Review of a minibinder against a Salinisphaera poly polymerase protein

The binder covered a mostly helical surface of the Salinisphaera poly polymerase protein, where a hydrophobic patch lay among several arginines. All structures and binding outcomes described here came from computation, and none was measured.

Target sequence, possibly one domain of the protein: MSAPSLLIKDHMREVMVTFRPDTDVLRAVHLLLENGVSGAPVTDRLGNIVGFLSEKDVMGIALEAGYYADTAGTIDRLMSKKIVTVDAEDSIVQAARIFRDSSMKTLPVMLNGRLAGMLTRRDVLRAFERQR

Starting binder, 87 residues: MSMLEKMADWVVGELKDKAKEAKQLQKEHKGNPKVVKKFKKLEKIFIKLRKELLKILANGITLKQFRKFMKKVMKQLDKLQKVIDDN

Folding the sequences together gives this model.
């Protein structure tokens, strides 16, 4: 009975932003800021997740080599290709463990191989607060 | 380790990370002493909350204790976010 309250799908958020690998870097920065998200999944034409772009990934534009390559480039070169996801039908405790083992602030949530939502550390904390 | 203990243990780690975040934000706002003071107060609060949760865990945590404690945690997270948003 209490197991559904620990299902990731019961606590996940709607996907607000996705990118393609060929999305312009400055557009991606704008969209992350405009939508108030710290990162977003990158999908291919078929909807497969092929990467993840975070605020951390784009900070290098200003700090490292933002004078020439970054202003003309796409996010494919900046995005993380080591993609960590969780399944919507798994336990929120499993998501908590993944967050512990990583620096990620948000995780893509998958259902039947498709992107179904996003989960944040705050979502996990709120889920823990609401346990009955 | 029980599920409740696993959840609480995870929160112990999150409180440590939030104290670190609050400390880093002090460095990022060095030019504004009022803002630095706010983040320093929050850093101390997260350290205190972490120590409190560790004591609760050591004495056998109940769900009721955990829920009550988590309400305090969520309040302080809201305060941290507000200081971030305002500056």
């Amino acid at each position: 009975m209490s197991a559904p309250s620990l299902l990731i799908k019961d606590h996940m958020r709607e996907v607000m932003v996705t990118f393609r690998p060929d999305t312009d870097v400055l557009r991606a920065v704008h969209l992350l800021l405009e939508n108030g998200v710290s990162g977003a999944p990158v999908t291919d034409r078929l909807g497969n997740i092929v990467g993840f772009l975070s605020e951390k990934d784009v900070m290098g534009i200003a700090l490292e080599a933002g004078y020439y390559a970054d202003t003309a480039g796409t996010i494919d070169r900046l995005m993380s290709k080591k993609i960590v996801t969780v399944d919507a039908e798994d336990s929120i405790v499993q998501a908590a463990r993944i967050f512990r083992d990583s620096s990620m602030k948000t995780l893509p949530v998958m259902l039947n191989g498709r992107l179904a939502g996003m989960l944040t550390r705050r979502d996990v904390l709120r889920a823990f607060e609401r346990q009955r | 380790m029980s599920m409740l203990e696993k959840m609480a243990d995870w929160v112990v780690g999150e409180l440590k990370d939030k104290a670190k975040e609050a400390k880093q934000l002090q460095k990022e706002h060095k030019g504004n002493p009022k803002v630095v003071k706010k983040f320093k107060k929050l850093e101390k609060i997260f350290i205190k909350l972490r120590k409190e949760l560790l004591k609760i865990l050591a004495n056998g945590i109940t769900l009721k204790q955990f829920r009550k404690f988590m309400k305090k945690v969520m309040k302080q997270l809201d305060k941290l976010q507000k200081v971030i948003d305002d500056n």

The binder's first helix set W10 against target A96, R100, V124, L125 and F128, with a hydrogen bond to the A96 backbone, while its E14 paired with target R121. Its third helix ran along the target from R122 to R132. Each step was made on the running best and compared with it, and only improvements were carried forward.

Once F was changed to Y at position 66, the predicted interaction with the target was badly undermined. F66, on the third helix, had rested against target F128, and the variant could not be placed reliably. The added hydroxyl may have lacked room or a polar partner.

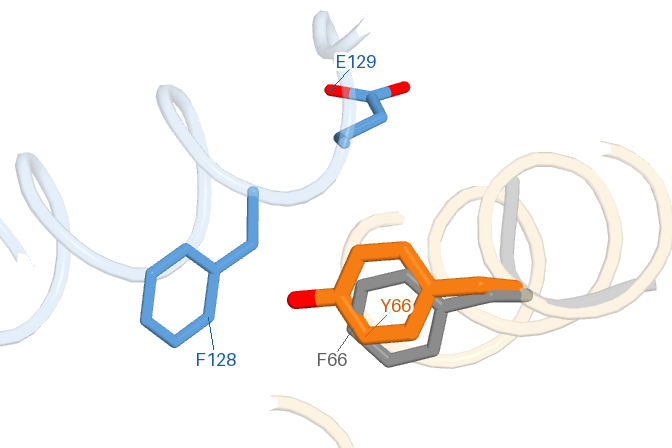
F to Y at position 66, overlaid on the earlier pose near target F128 and E129, with the old side chain gray, the new one orange and target residues blue. Each close-up shows one of several predicted models, with close polar atoms joined by dashes; the text goes by what most predictions agree on, which may be fewer bonds.

In the variant with M to Y at position 7, the binder's modelled hold was much weaker. The flexible methionine on the first helix had touched target F128 and Q131. No dependable pose emerged with tyrosine, whose rigid ring was perhaps too bulky there.

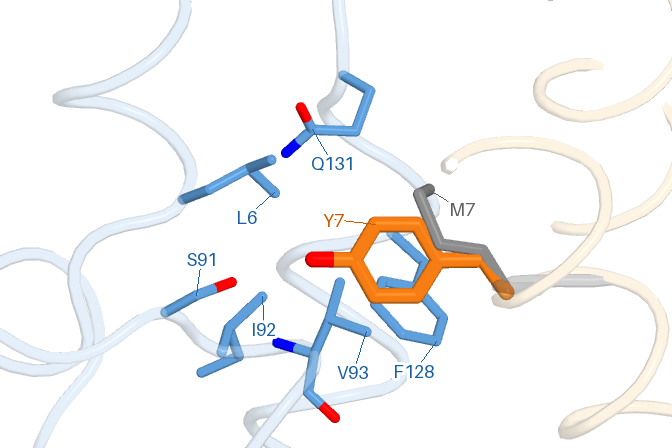
M to Y at position 7, overlaid on the earlier pose near target V93, F128 and Q131.

The next step tried D to I at position 17, and predicted binding dropped. D17 had only grazed target R121, yet the pose became uncertain without it. An acid near that arginine may have helped through longer-range attraction.

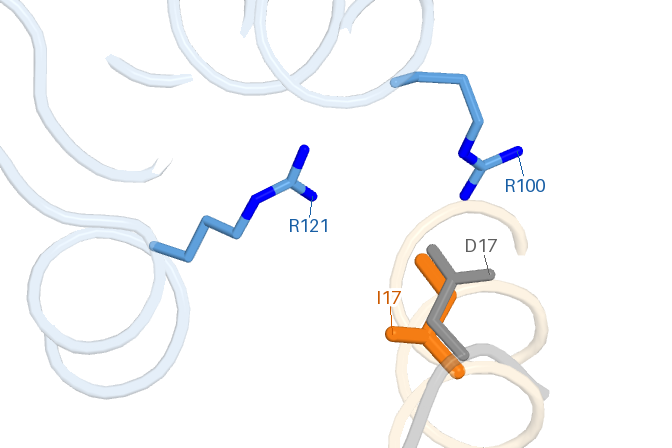
D to I at position 17, with target R100 and R121.

Once V was changed to T at position 11, the computed interaction was strengthened. Valine had leaned on target F128, whereas the similarly sized but more polar threonine met L125, and binder W10 gained contact with target R121. The first helix seemed to have settled differently. This became the running best.

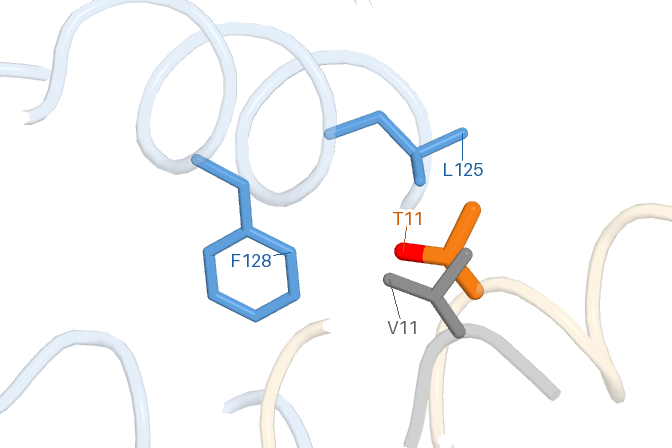
V to T at position 11, with target L125 and F128.

In the variant with E to I at position 14, the predicted hold was far weaker. In the running best, E14 formed salt bridges with target R100 and R121 and touched L125. Isoleucine could not pair with arginine, which probably explained the lack of a settled pose.

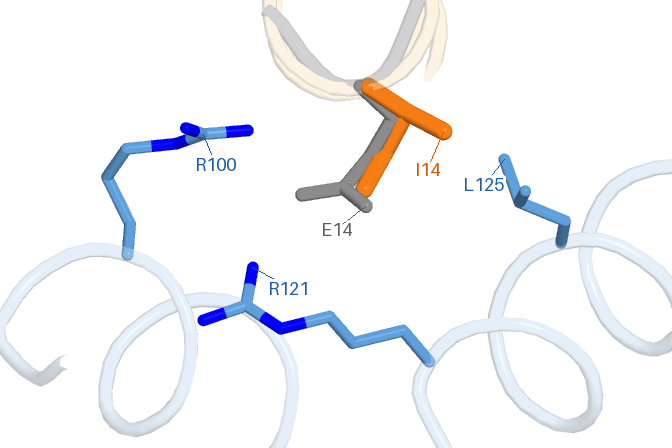
E to I at position 14, overlaid on the earlier pose near target R100, R121 and L125.

With M to Q at position 7 and W to F at position 10 tried together, modelled binding fell sharply. M7 had touched target F128 and Q131, and W10 had spanned the hydrophobic patch while bonding to the A96 backbone. Phenylalanine was smaller and lacked that donor, but neither edit could be blamed alone for the unresolved pose.

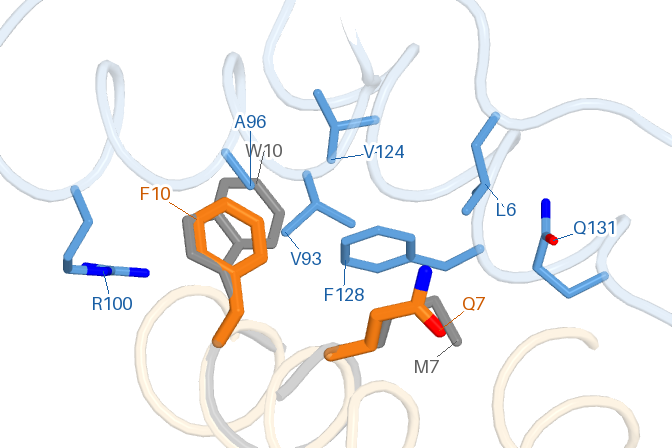
M to Q at position 7 and W to F at position 10, overlaid on the earlier pose near target A96, F128 and Q131.

Once D was changed to E at position 78, the predicted interaction was severely undermined. D78, on the third helix, had formed a salt bridge with target R122. The variant kept the charge but had no reliable placement, suggesting that side-chain length mattered.

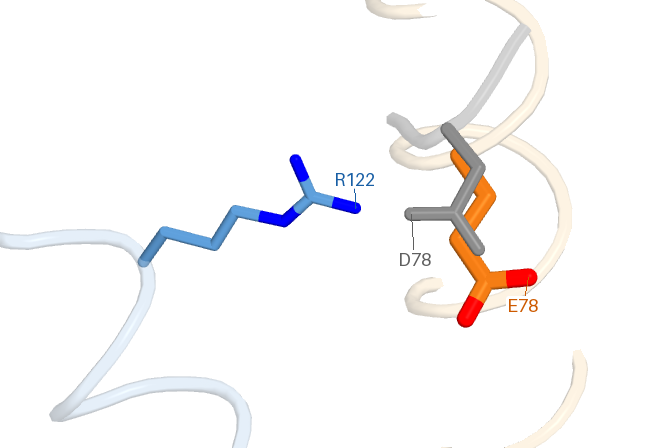
D to E at position 78, with target R122.

In the variant with K to F at position 6, the modelled hold was much stronger. Lysine had made no lasting contact, while phenylalanine lay against target V93, A96, R97 and R100. The ring probably buried more hydrophobic surface, and the edit also removed a positive charge near arginines. The running best now carried F6 and T11.

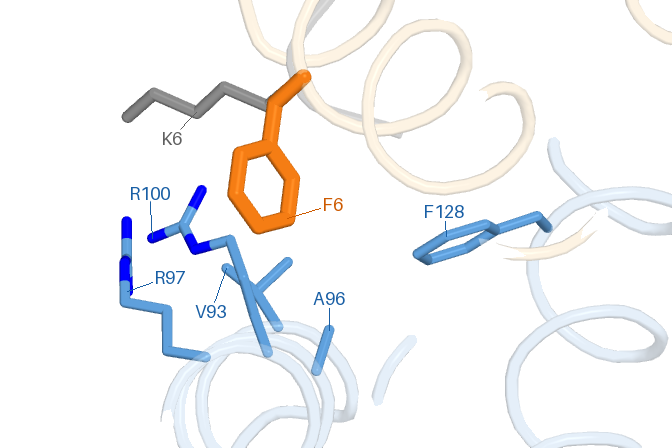
K to F at position 6, with target V93, A96, R97 and R100.

When M to Q at position 7 was tried alone, predicted binding held steady. Glutamine kept the contact with target F128 and added a hydrogen bond to Q131. Binder L63 lost target R132 and binder M74 lost target R122, perhaps offsetting that bond.

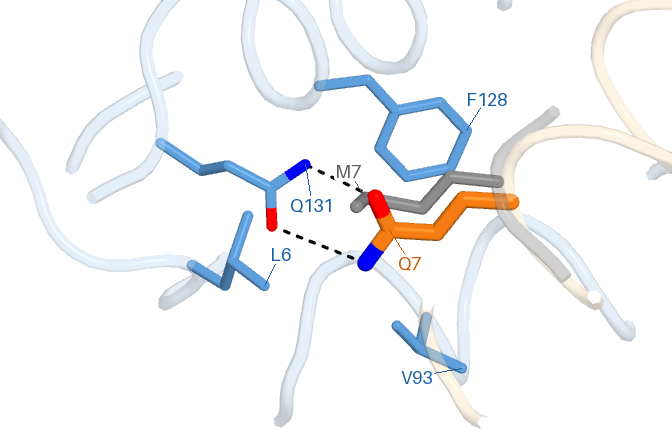
M to Q at position 7, with target F128 and Q131.

Once M was changed to K at position 3 and T to I at position 11, the computed interaction was greatly weakened. Position 3 left target V93 for a hydrogen bond with Q131, and position 11 moved from target L125 to F128. Binder E14 lost target L125, and binder K71 lost target E129. Either the added charge or the added bulk could have been responsible.

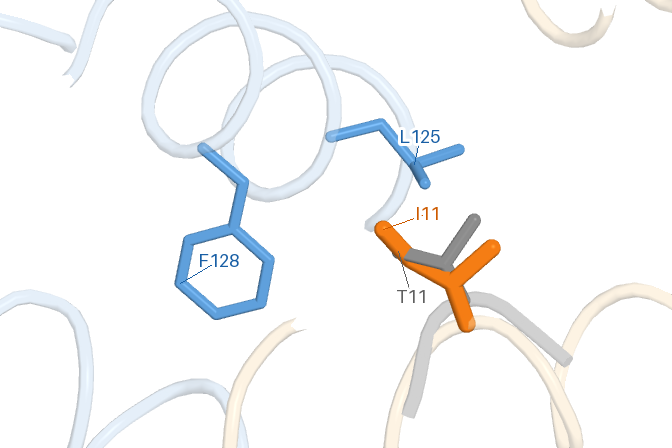
T to I at position 11, with target L125 and F128.

In the variant with R to Y at position 67, the predicted hold was weaker. Tyrosine kept the hydrogen bond to the backbone of target Q131, lay against Q131 and R132, and removed a like-charge pairing with R132. However, binder M7, L63 and K71 lost target Q131, R132 and E129 respectively, so the ring may have unsettled its surroundings.

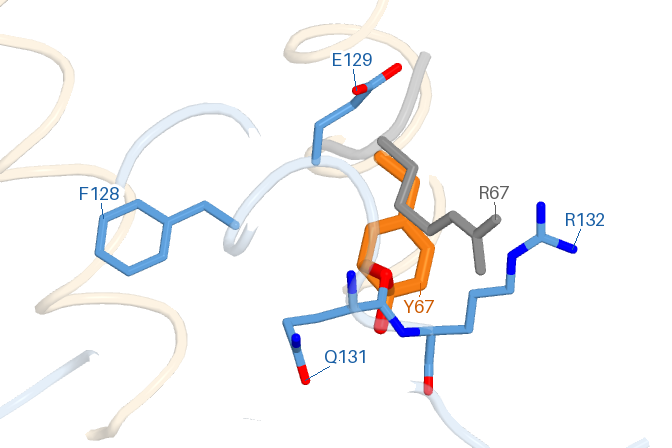
R to Y at position 67, with target E129, Q131 and R132.

Tried again, now with F6 present, M to Q at position 7 and W to F at position 10 left modelled binding about level. Q7 bonded to target Q131. F10 lost target R121 and the A96 hydrogen bond but still covered the hydrophobic patch, and binder D78 gained a salt bridge with target R126. Only position 6 differed from the earlier attempt, so F6 apparently made the pair tolerable.

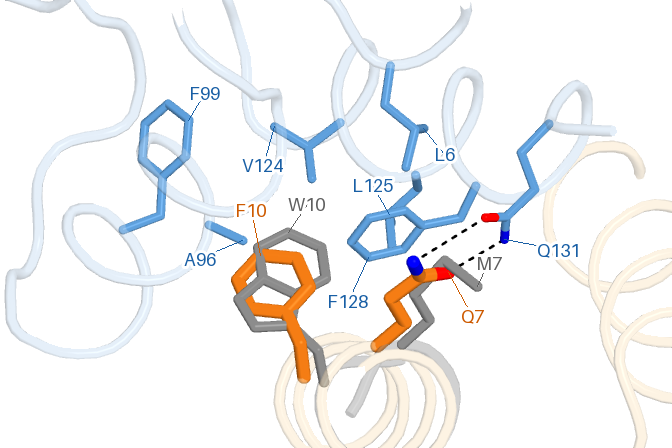
M to Q at position 7 and W to F at position 10, with target A96, F99, F128 and Q131.

Once F was changed to L at position 6, the predicted interaction was undermined. Leucine only brushed target R97, giving up V93, A96 and R100, although binder R67 gained contact with target Q131. Hydrophobicity alone seemed insufficient without the ring's reach and flat face.

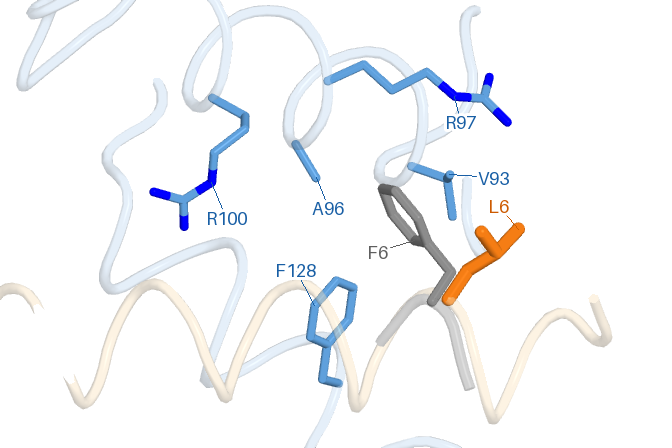
F to L at position 6, with target V93, A96, R97 and R100.

In the variant with E to R at position 14, the computed hold was far weaker. The salt bridge with target R121 vanished and the binder took a different pose, with R14 touching target V25 and L26 and bonding to T71. Repulsion from R121 plausibly disfavored the original site.

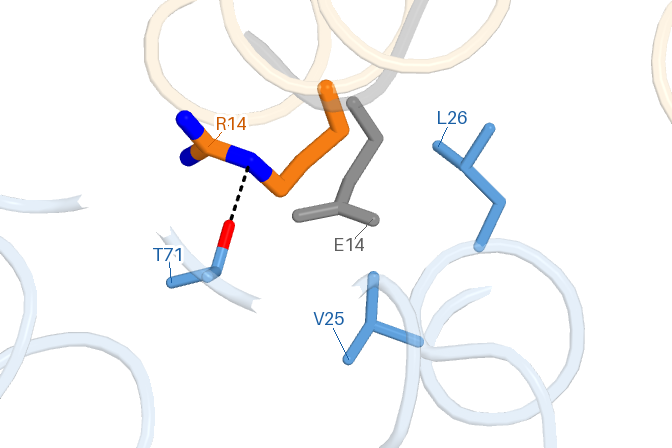
E to R at position 14, with the old binder overlaid on the new pose near target V25, L26 and T71.

Another step tried E to N at position 14, and predicted binding dropped steeply. Shorter and neutral, asparagine could not reproduce the salt bridge with target R121, and the placement became doubtful. Polarity was apparently no substitute for charge.

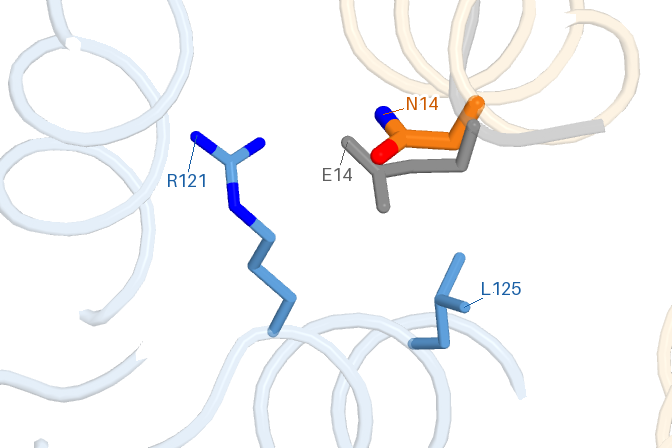
E to N at position 14, overlaid on the earlier pose near target R121 and L125.

Once F was changed to A at position 66, the modelled interaction was essentially preserved. Alanine still touched target F128, which gained binder L4 but lost binder W10. Binder M7 shifted from target Q131 toward V93 and A96, and binder M74 lost target R122. The interface seemed able to rearrange around a smaller residue here, though not around tyrosine.

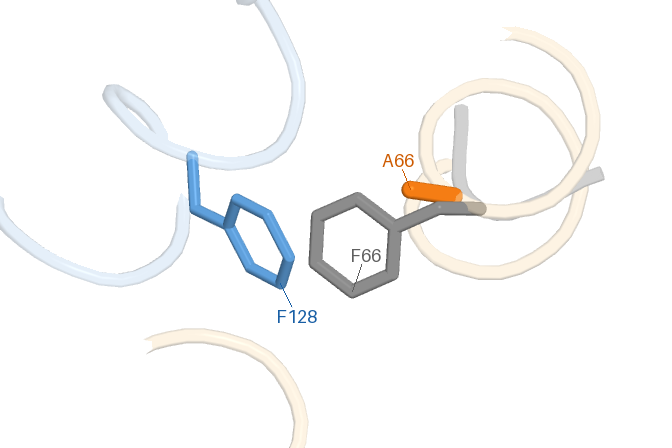
F to A at position 66, with target F128.

In the variant with T to L at position 11, the predicted hold was much weaker. Despite its size, leucine scarcely reached target L125, and binder W10, E14 and K71 lost target R121, L125 and E129 respectively. Extra bulk probably disturbed the seating of the helix, consistent with the isoleucine variant.

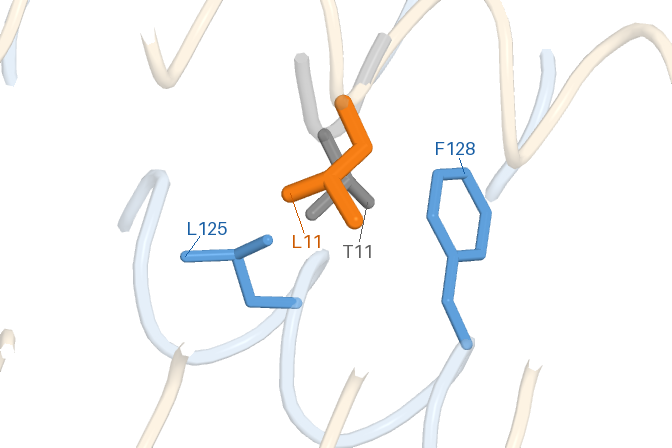
T to L at position 11, with target L125 and F128.

With M to E at position 3 and M to Q at position 7 tried together, computed binding rose. E3 touched target V93 as methionine had, and Q7 kept target F128 while bonding to Q131. Since Q7 alone had changed little, the gain pointed to E3 or the combination, though the contacts did not explain it. Both edits entered the running best.

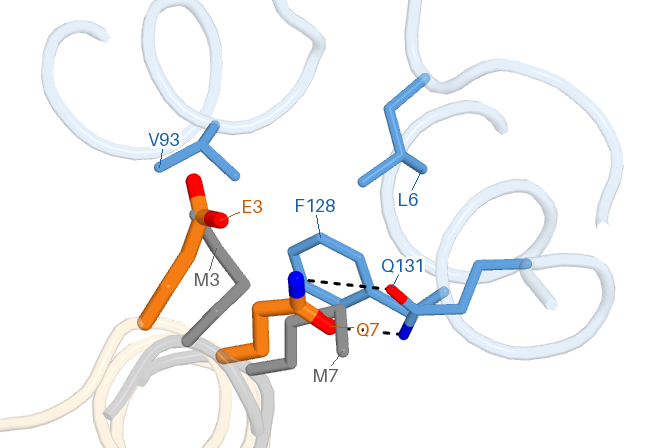
M to E at position 3 and M to Q at position 7, with target V93, F128 and Q131.

Once Q was changed to E at position 7 and E to L at position 14, the predicted interaction was badly undermined. E7 exchanged the bond to target Q131 for a salt bridge with R132. L14 still touched target R121 and L125, but binder D17 took over the R121 salt bridge. Binder E3 lost target V93, and binder L63 and R67 lost contacts with target Q131. The result fitted the other replacements of E14, although the two edits were not separated.

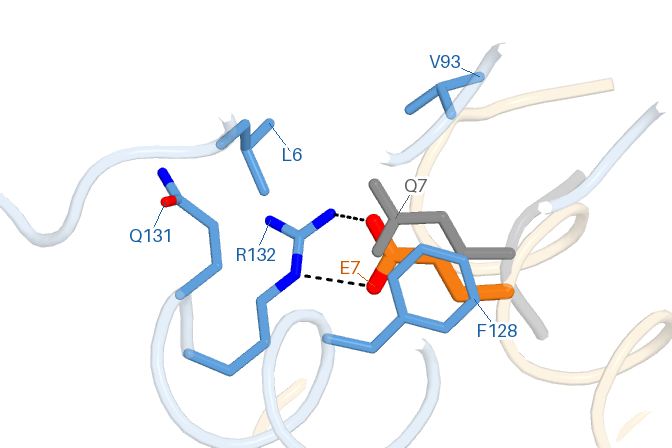
Q to E at position 7, with target F128, Q131 and R132.

The best design overall carried E3, F6, Q7 and T11, all on the first helix. It was predicted to bind far better than the start, with a confidently modelled interface.

Final sequence: MSELEFQADWTVGELKDKAKEAKQLQKEHKGNPKVVKKFKKLEKIFIKLRKELLKILANGITLKQFRKFMKKVMKQLDKLQKVIDDN

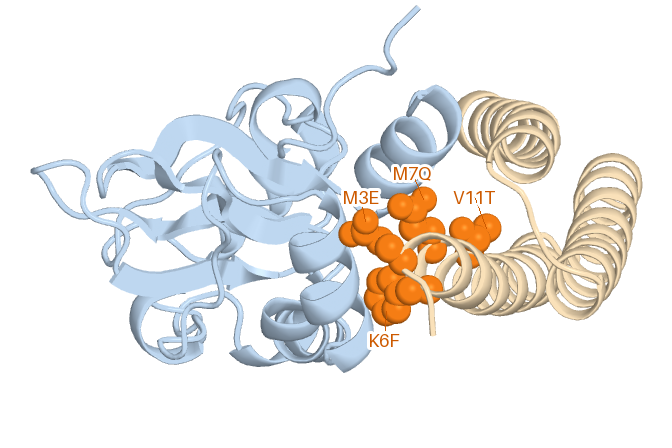
The final complex, with the target pale blue, the binder pale orange and side chains that differ from the start as orange spheres.

The predictions favored aromatic residues at binder positions 6 and 10, covering the target from V93 to R100 and across V124, L125 and F128. Phenylalanine sufficed in place of W10 only with F6 present, in variants that also carried Q7. They favored a small threonine at 11 against target L125, and methionine or glutamine at 7, with glutamine best accompanied by E3. Acids suited the arginine rim: E14 at target R121, D17 nearby, and the short D78 at target R122. Binder M70 and M74 lay over target L125 and E129 but were never varied. The predictions argued against tyrosine at 7, 66 or 67, leucine at 6, larger hydrophobic residues at 11, glutamate at 78, and every tested replacement of E14.